Mutating a nanobody against a CBMX2 domain from Dielma fastidiosa

The target was a sequence from a Dielma fastidiosa carbohydrate binding protein with a CBMX2 domain. The site comprised its last strand and tail, its N-terminus, and a short helix with the following loop.

Target sequence: MTFVVAEGNVSAIKNHTATVNPANYTIENGTISFTVEYLETLSVGEKNLTVITDKGNVPLKIIVVDTE

Starting nanobody: QVQLVESGGGSVQAGGSLRLSCAASGSLSRYGSLGWFRQAPGKEREGVAALDNRDGSPYYANSVKGRFTVSLDNAKNTVYLQMNSLKPEDTALYYCAAARLVVTRRGFILVVDYWGQGTQVTVSA

Co-folded model of the target and the binder:
Amino acid sequence: MTFVVAEGNVSAIKNHTATVNPANYTIENGTISFTVEYLETLSVGEKNLTVITDKGNVPLKIIVVDTE
Amino acid sequence: QVQLVESGGGSVQAGGSLRLSCAASGSLSRYGSLGWFRQAPGKEREGVAALDNRDGSPYYANSVKGRFTVSLDNAKNTVYLQMNSLKPEDTALYYCAAARLVVTRRGFILVVDYWGQGTQVTVSA
């Protein structure tokens, strides 16, 4: 799953105060790609992550839906 | 830049039906997926349904499965949410959103690019 950061260089991704382990994503050409393994660890509901860049912080909303 | 316009909200009694519409200003194929979300007072926003714009596959939250149906009208560039057998707990502000969809073993995940303004659905007992 991918998310494009329009400007700046990504240095970290935060979930509130916690830093997302960089092993859970890759960054290529301004595109963040999360592993499915990481995404499956997320609880049901709205997740408000923060992408930290040298041009400012970018919000990233992930909505986890349980069909079972 | 995309515009998403929700319509079709209203008040109904329990057991009733409503159909919500989400009209997009651009080609829906550009967004990958379109999702329906809702937020009840005092609760977090939750995902309700999604439609994969590439193959037309629908996905539903467990709480609405069998009662809600998502569909696409390509000619009108519009996604619909048909809501049947409505319950008071379905009362919420309903949003459509352009999103990227990931299917998981337990369900699906939406990464939201653009939100609509929302349309109110009220279901009385």

All structures and changes in binding here were computed, not measured. Numbering runs sequentially along each chain rather than by an antibody scheme.

At the start, binder CDR3 residues R106, F108, L110 and V112 made backbone hydrogen bonds with target T67, V65, I63 and K61 respectively, like an added sheet strand. Each variant was built on the best design so far, the incumbent, and compared with it.

The R100S+V102L variant was predicted to bind more tightly than the starting design. In CDR3, R100 had only grazed target T2, whereas serine hydrogen bonded to its backbone and packed against target M1. Leucine kept valine's contacts with target M1 and L39 and also reached V36, plausibly filling that hydrophobic patch better. Either could have helped, and both were kept.

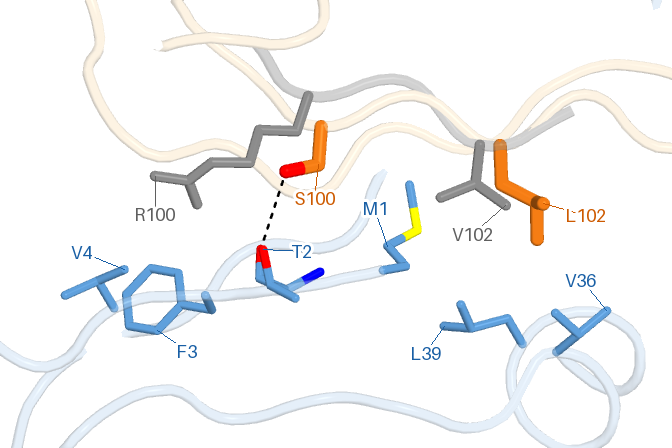
R100S+V102L near target M1, T2, V36 and L39, with old side chains gray, new ones orange and target residues blue. The close-ups each come from a single predicted structure, whose polar contacts are dashed; the text counts only contacts that most of the models share.

With L101Y, predicted binding was much worse. Binder L101 had hardly touched target M1, and the tyrosine variant had no reliable pose. So little contact did not explain the loss, though leucine may have supported the loop's shape.

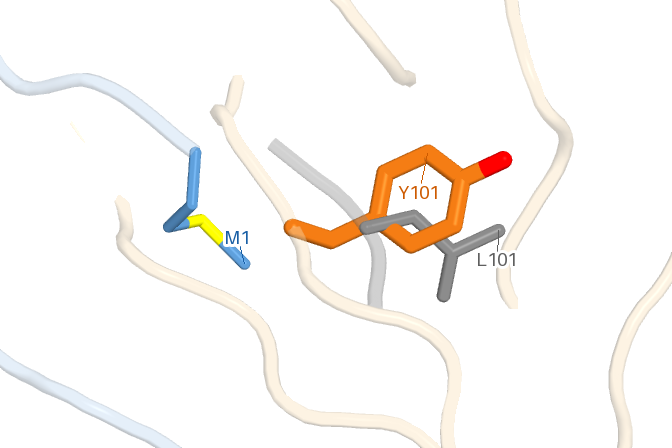
L101Y beside target M1.

Swapping in L101D+G107H gave a far weaker binder in the prediction. L101 had only brushed target M1, and G107 target V65 to T67. No convincing complex emerged, so the roles of the new charge and the new ring could not be separated.

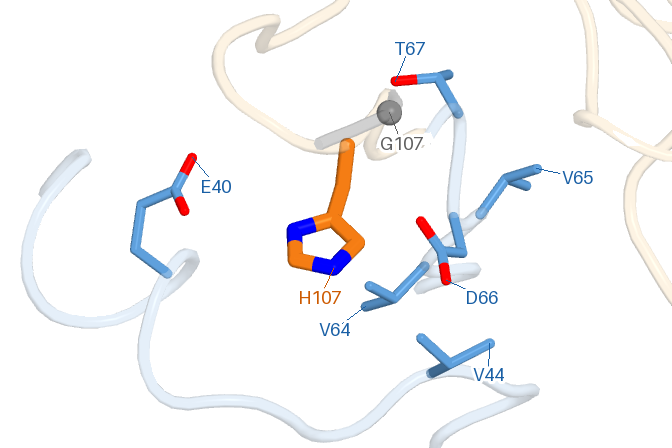
G107H with target E40, V44 and V64 to T67.

The G107R+L110T variant was predicted to bind more tightly than the incumbent. Where glycine had offered almost nothing, arginine packed on target V64 and hydrogen bonded to the L42 backbone, suiting its long stem and polar tip. T110 kept the backbone pairing with target I63 and added a side-chain hydrogen bond to that backbone. Binder T104 also regained a contact with target E40. The pair was carried forward.

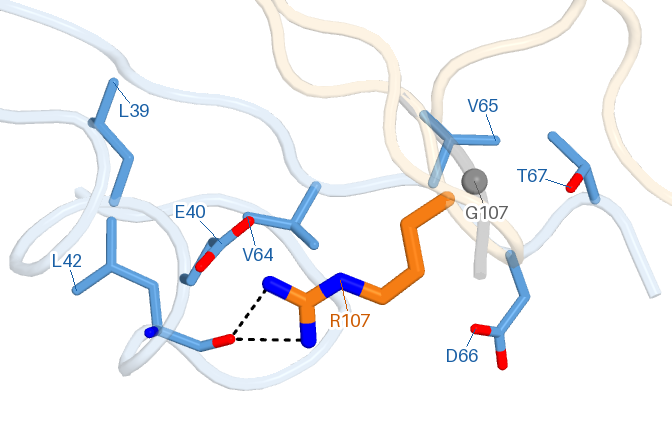
G107R among target E40, L42 and V64 to T67.

With S100Y+F108L, modelled binding was much worse, and no pose was trustworthy. Binder S100 had bonded to the target T2 backbone, while the F108 ring had lain on target V65 and T67. Crowding at the first spot or thinner packing at the second could have been responsible.

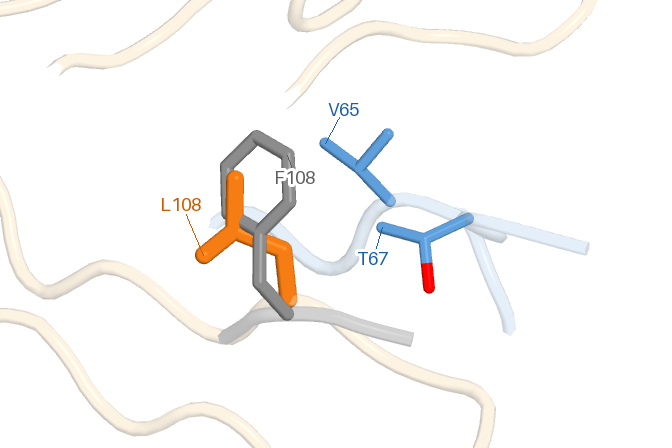
F108L beside target V65 and T67.

Swapping in F108L+T110I also left a far weaker predicted binder, with no dependable pose. Besides losing the ring over target V65 and T67, it removed the hydroxyl that had bonded to the target I63 backbone.

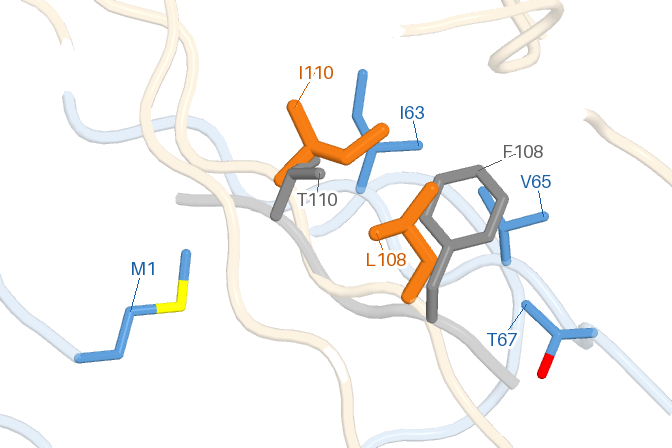
F108L+T110I with target M1, I63, V65 and T67.

The R106G variant was computed to bind more tightly and became the incumbent. Arginine's packing on target E68 disappeared, but the backbone bonds to T67 survived. Binder R107 gained a backbone bond to T67, and framework E44 packed on target E46. Glycine's flexibility may have let the loop settle better against the tail.

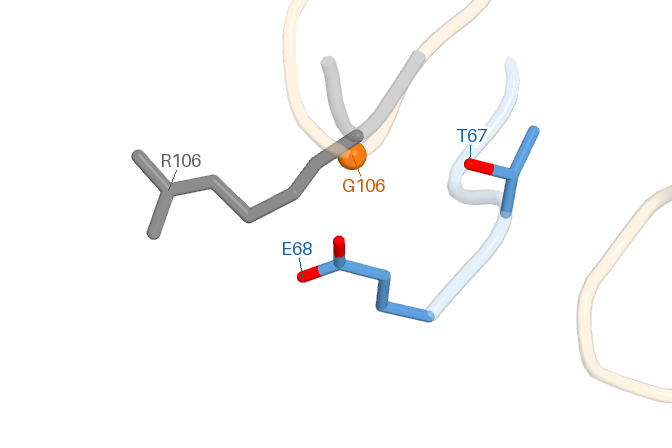
R106G near target T67 and E68.

With G106R+F108L, predicted binding fell sharply and no pose could be trusted. This was the previous incumbent with only F108L added. Since that design had docked with R106 in place, the comparison pointed to the lost ring over target V65 and T67.

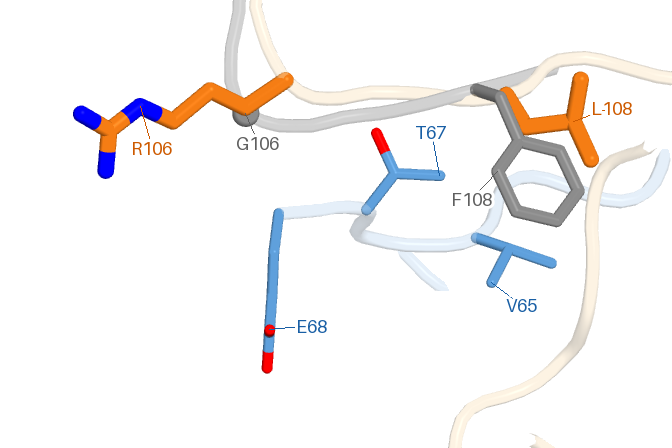
G106R+F108L with target V65, T67 and E68.

Swapping in F108V+I109M produced a much weaker binder in the model, again without a credible pose. It shrank the side chain covering target V65 and T67, and replaced the branched isoleucine on target L39 and V64 with a more flexible one. Methionine's own effect remained unknown.

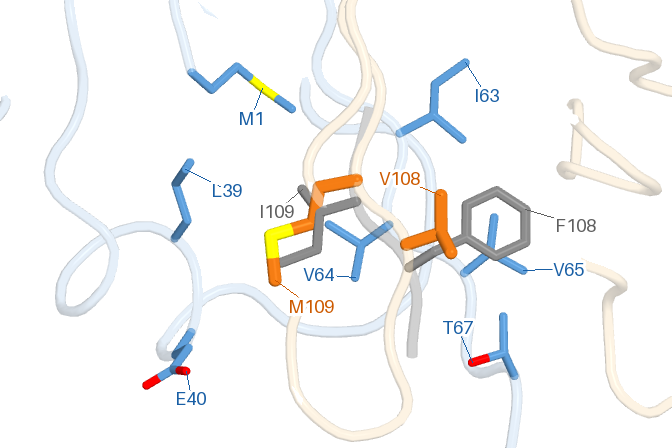
F108V+I109M with target L39, V64, V65 and T67.

The L102F+G106Y variant was predicted to bind far less tightly. F102 touched target M1, V36 and L39 just as leucine had, and Y106 kept the T67 bonds while adding packing on E68. Binder R107 gained a salt bridge to target D66, but framework E44 and K65 lost contacts with target E46 and T67. The larger rings may have shifted the binder, though the contacts hardly explained so large a drop.

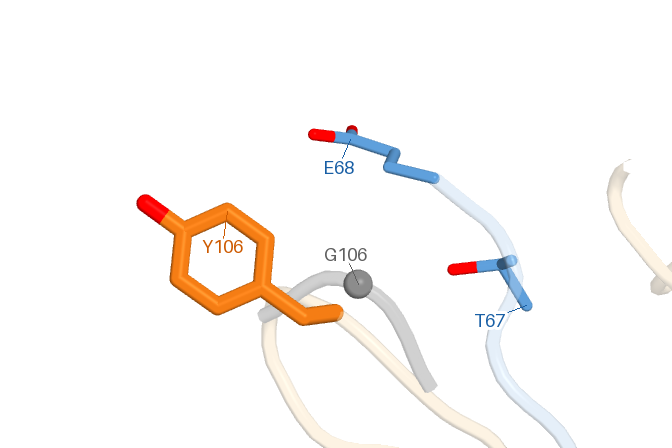
G106Y near target T67 and E68.

With S100D+F108A, binding was expected to be much worse. D100 packed on target M1 and bonded to the T2 backbone, which serine only skimmed in this incumbent's model. A108 kept the backbone pairing with target V65 but lost the packing on V65 and T67, suggesting that pairing alone was insufficient. A cost from the aspartate could not be excluded.

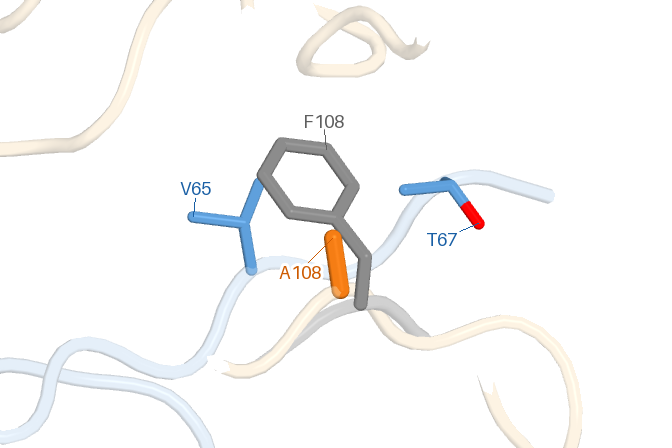
F108A beside target V65 and T67.

Swapping in L101V+L102F gave a far weaker predicted binder with no reliable pose. L101 had been marginal against target M1, while L102 had nestled against M1, V36 and L39. Both positions had already featured in poor variants, so either could have mattered.

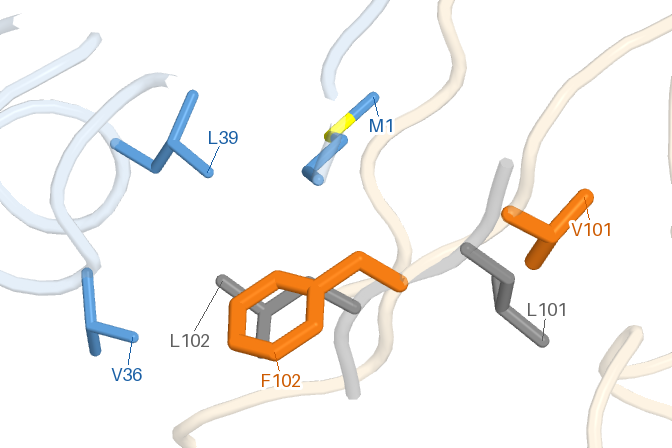
L101V+L102F with target M1, V36 and L39.

The T104Y+F108H variant was modelled as binding much less tightly, and its placement was uncertain. It put a large ring where threonine had rested on target E40, and a smaller, more polar ring where phenylalanine had covered V65 and T67. Histidine probably suited that surface poorly, but was not tested alone.

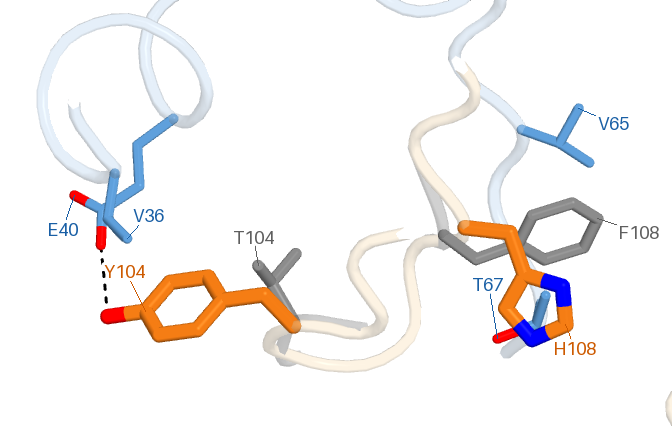
T104Y+F108H with target V36, E40, V65 and T67.

With S57R, the binder was predicted to bind about equally well. Neither side chain at this CDR2 position touched the target consistently, although framework K65 lost its packing on target T67. The incumbent stayed.

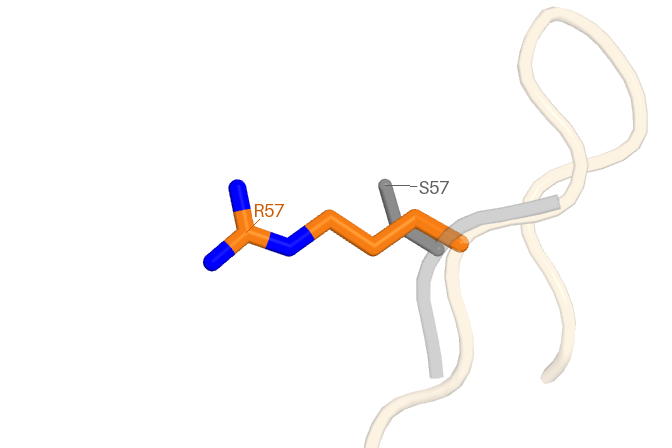
S57R, with no target residue close enough to draw.

Swapping in G106N+T110W made a weaker binder in the prediction. N106 kept the target T67 bonds and added E68 packing, while W110 traded threonine's extra hydrogen bond for packing on target I63. At target E46, framework E44 gave way to a salt bridge from framework R45, which also approached the like-charged target K61. The lost hydrogen bond or that repulsion may have outweighed the gains.

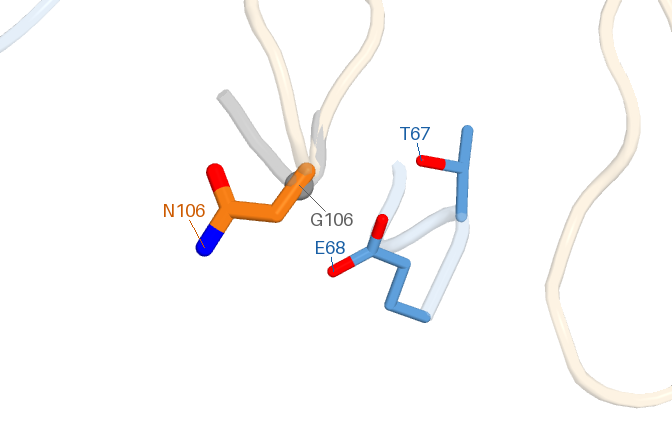
G106N near target T67 and E68.

The A99F+V111L variant was predicted to bind about as tightly as the incumbent. Binder position 99 made no lasting target contact either way. L111 retained valine's packing on target M1, F3 and L60 and exchanged I62 for T2, apparently an even trade. Neither mutation was kept.

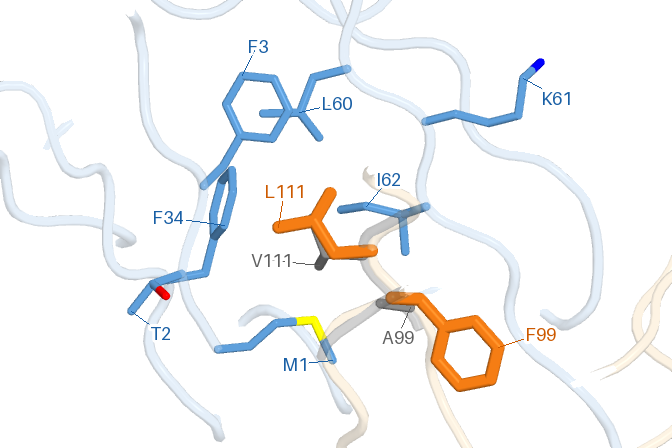
A99F+V111L with target M1, T2, F3 and L60 to I62.

With V112I+D113H, predicted binding was better. I112 preserved the backbone pairing with target K61 and added packing against it. H113 packed on target F3, which aspartate had scarcely reached, and a ring plausibly suited that aromatic neighbour better than a carboxylate. Both were carried forward, with their separate shares unknown.

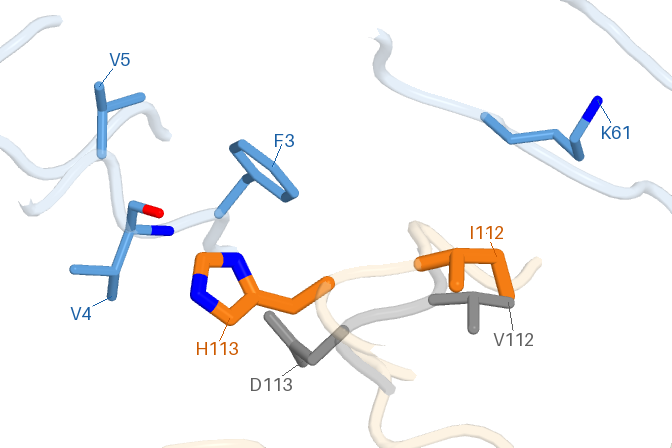
V112I+D113H with target F3, V4, V5 and K61.

Swapping in T110F+H113V left a far weaker predicted binder with no believable pose. It removed both the hydroxyl bonded to the target I63 backbone and the ring against target F3, and either loss could have contributed.

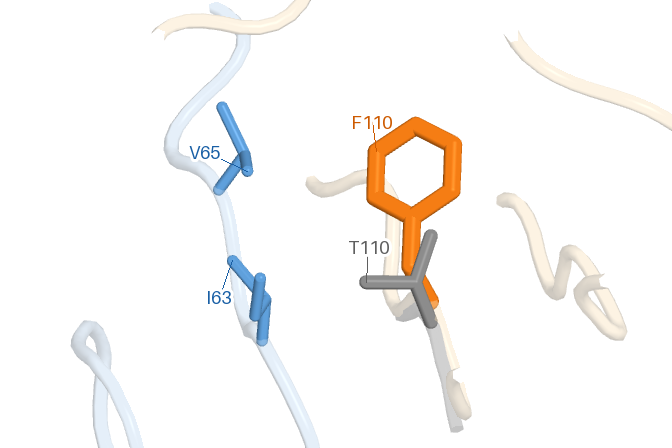
T110F beside target I63 and V65.

The best design overall carried R100S+V102L+R106G+G107R+L110T+V112I+D113H. It was predicted to bind far better than the start, with a confidently modelled interface.

Final sequence: QVQLVESGGGSVQAGGSLRLSCAASGSLSRYGSLGWFRQAPGKEREGVAALDNRDGSPYYANSVKGRFTVSLDNAKNTVYLQMNSLKPEDTALYYCAAASLLVTRGRFITVIHYWGQGTQVTVSA

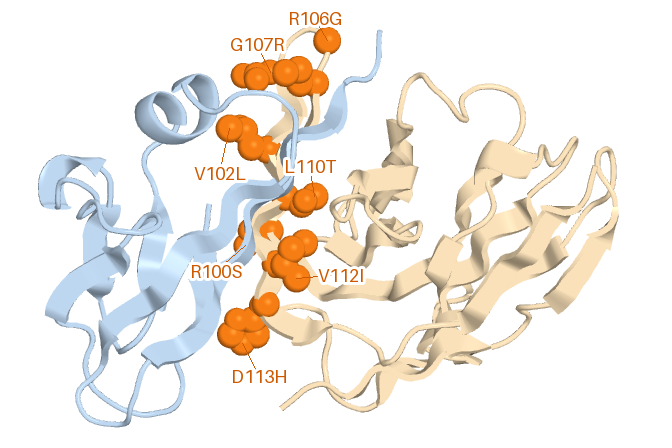
The final complex, with the target pale blue, the binder pale orange and side chains that differ from the start as orange spheres.

The predictions favored a CDR3 paired along the target's last strand, with binder positions 106, 108, 110 and 112 bonding to the backbone of target T67, V65, I63 and K61. On that strand they preferred flexible glycine at 106, phenylalanine at 108 and a small hydroxyl-bearing threonine at 110. Aliphatic side chains at binder 102, 109 and 111 covered the hydrophobic surface formed by target M1, F3, V36, L39, L60, I62 and V64. S100, R107, I112 and H113 supplied further packing or hydrogen bonds, although each arrived with a partner mutation. Framework F37 and W115 packed on the same target strand, and N62 held the tail.

Above all, the predictions argued against replacing binder F108 or L101, since every variant that did so fared far worse. Phenylalanine at 102, larger side chains at 106 and hydrophobic replacements for T110 also looked unfavorable, mostly on the evidence of paired mutations. Changes away from the contact surface, at 57 and 99, brought no predicted gain.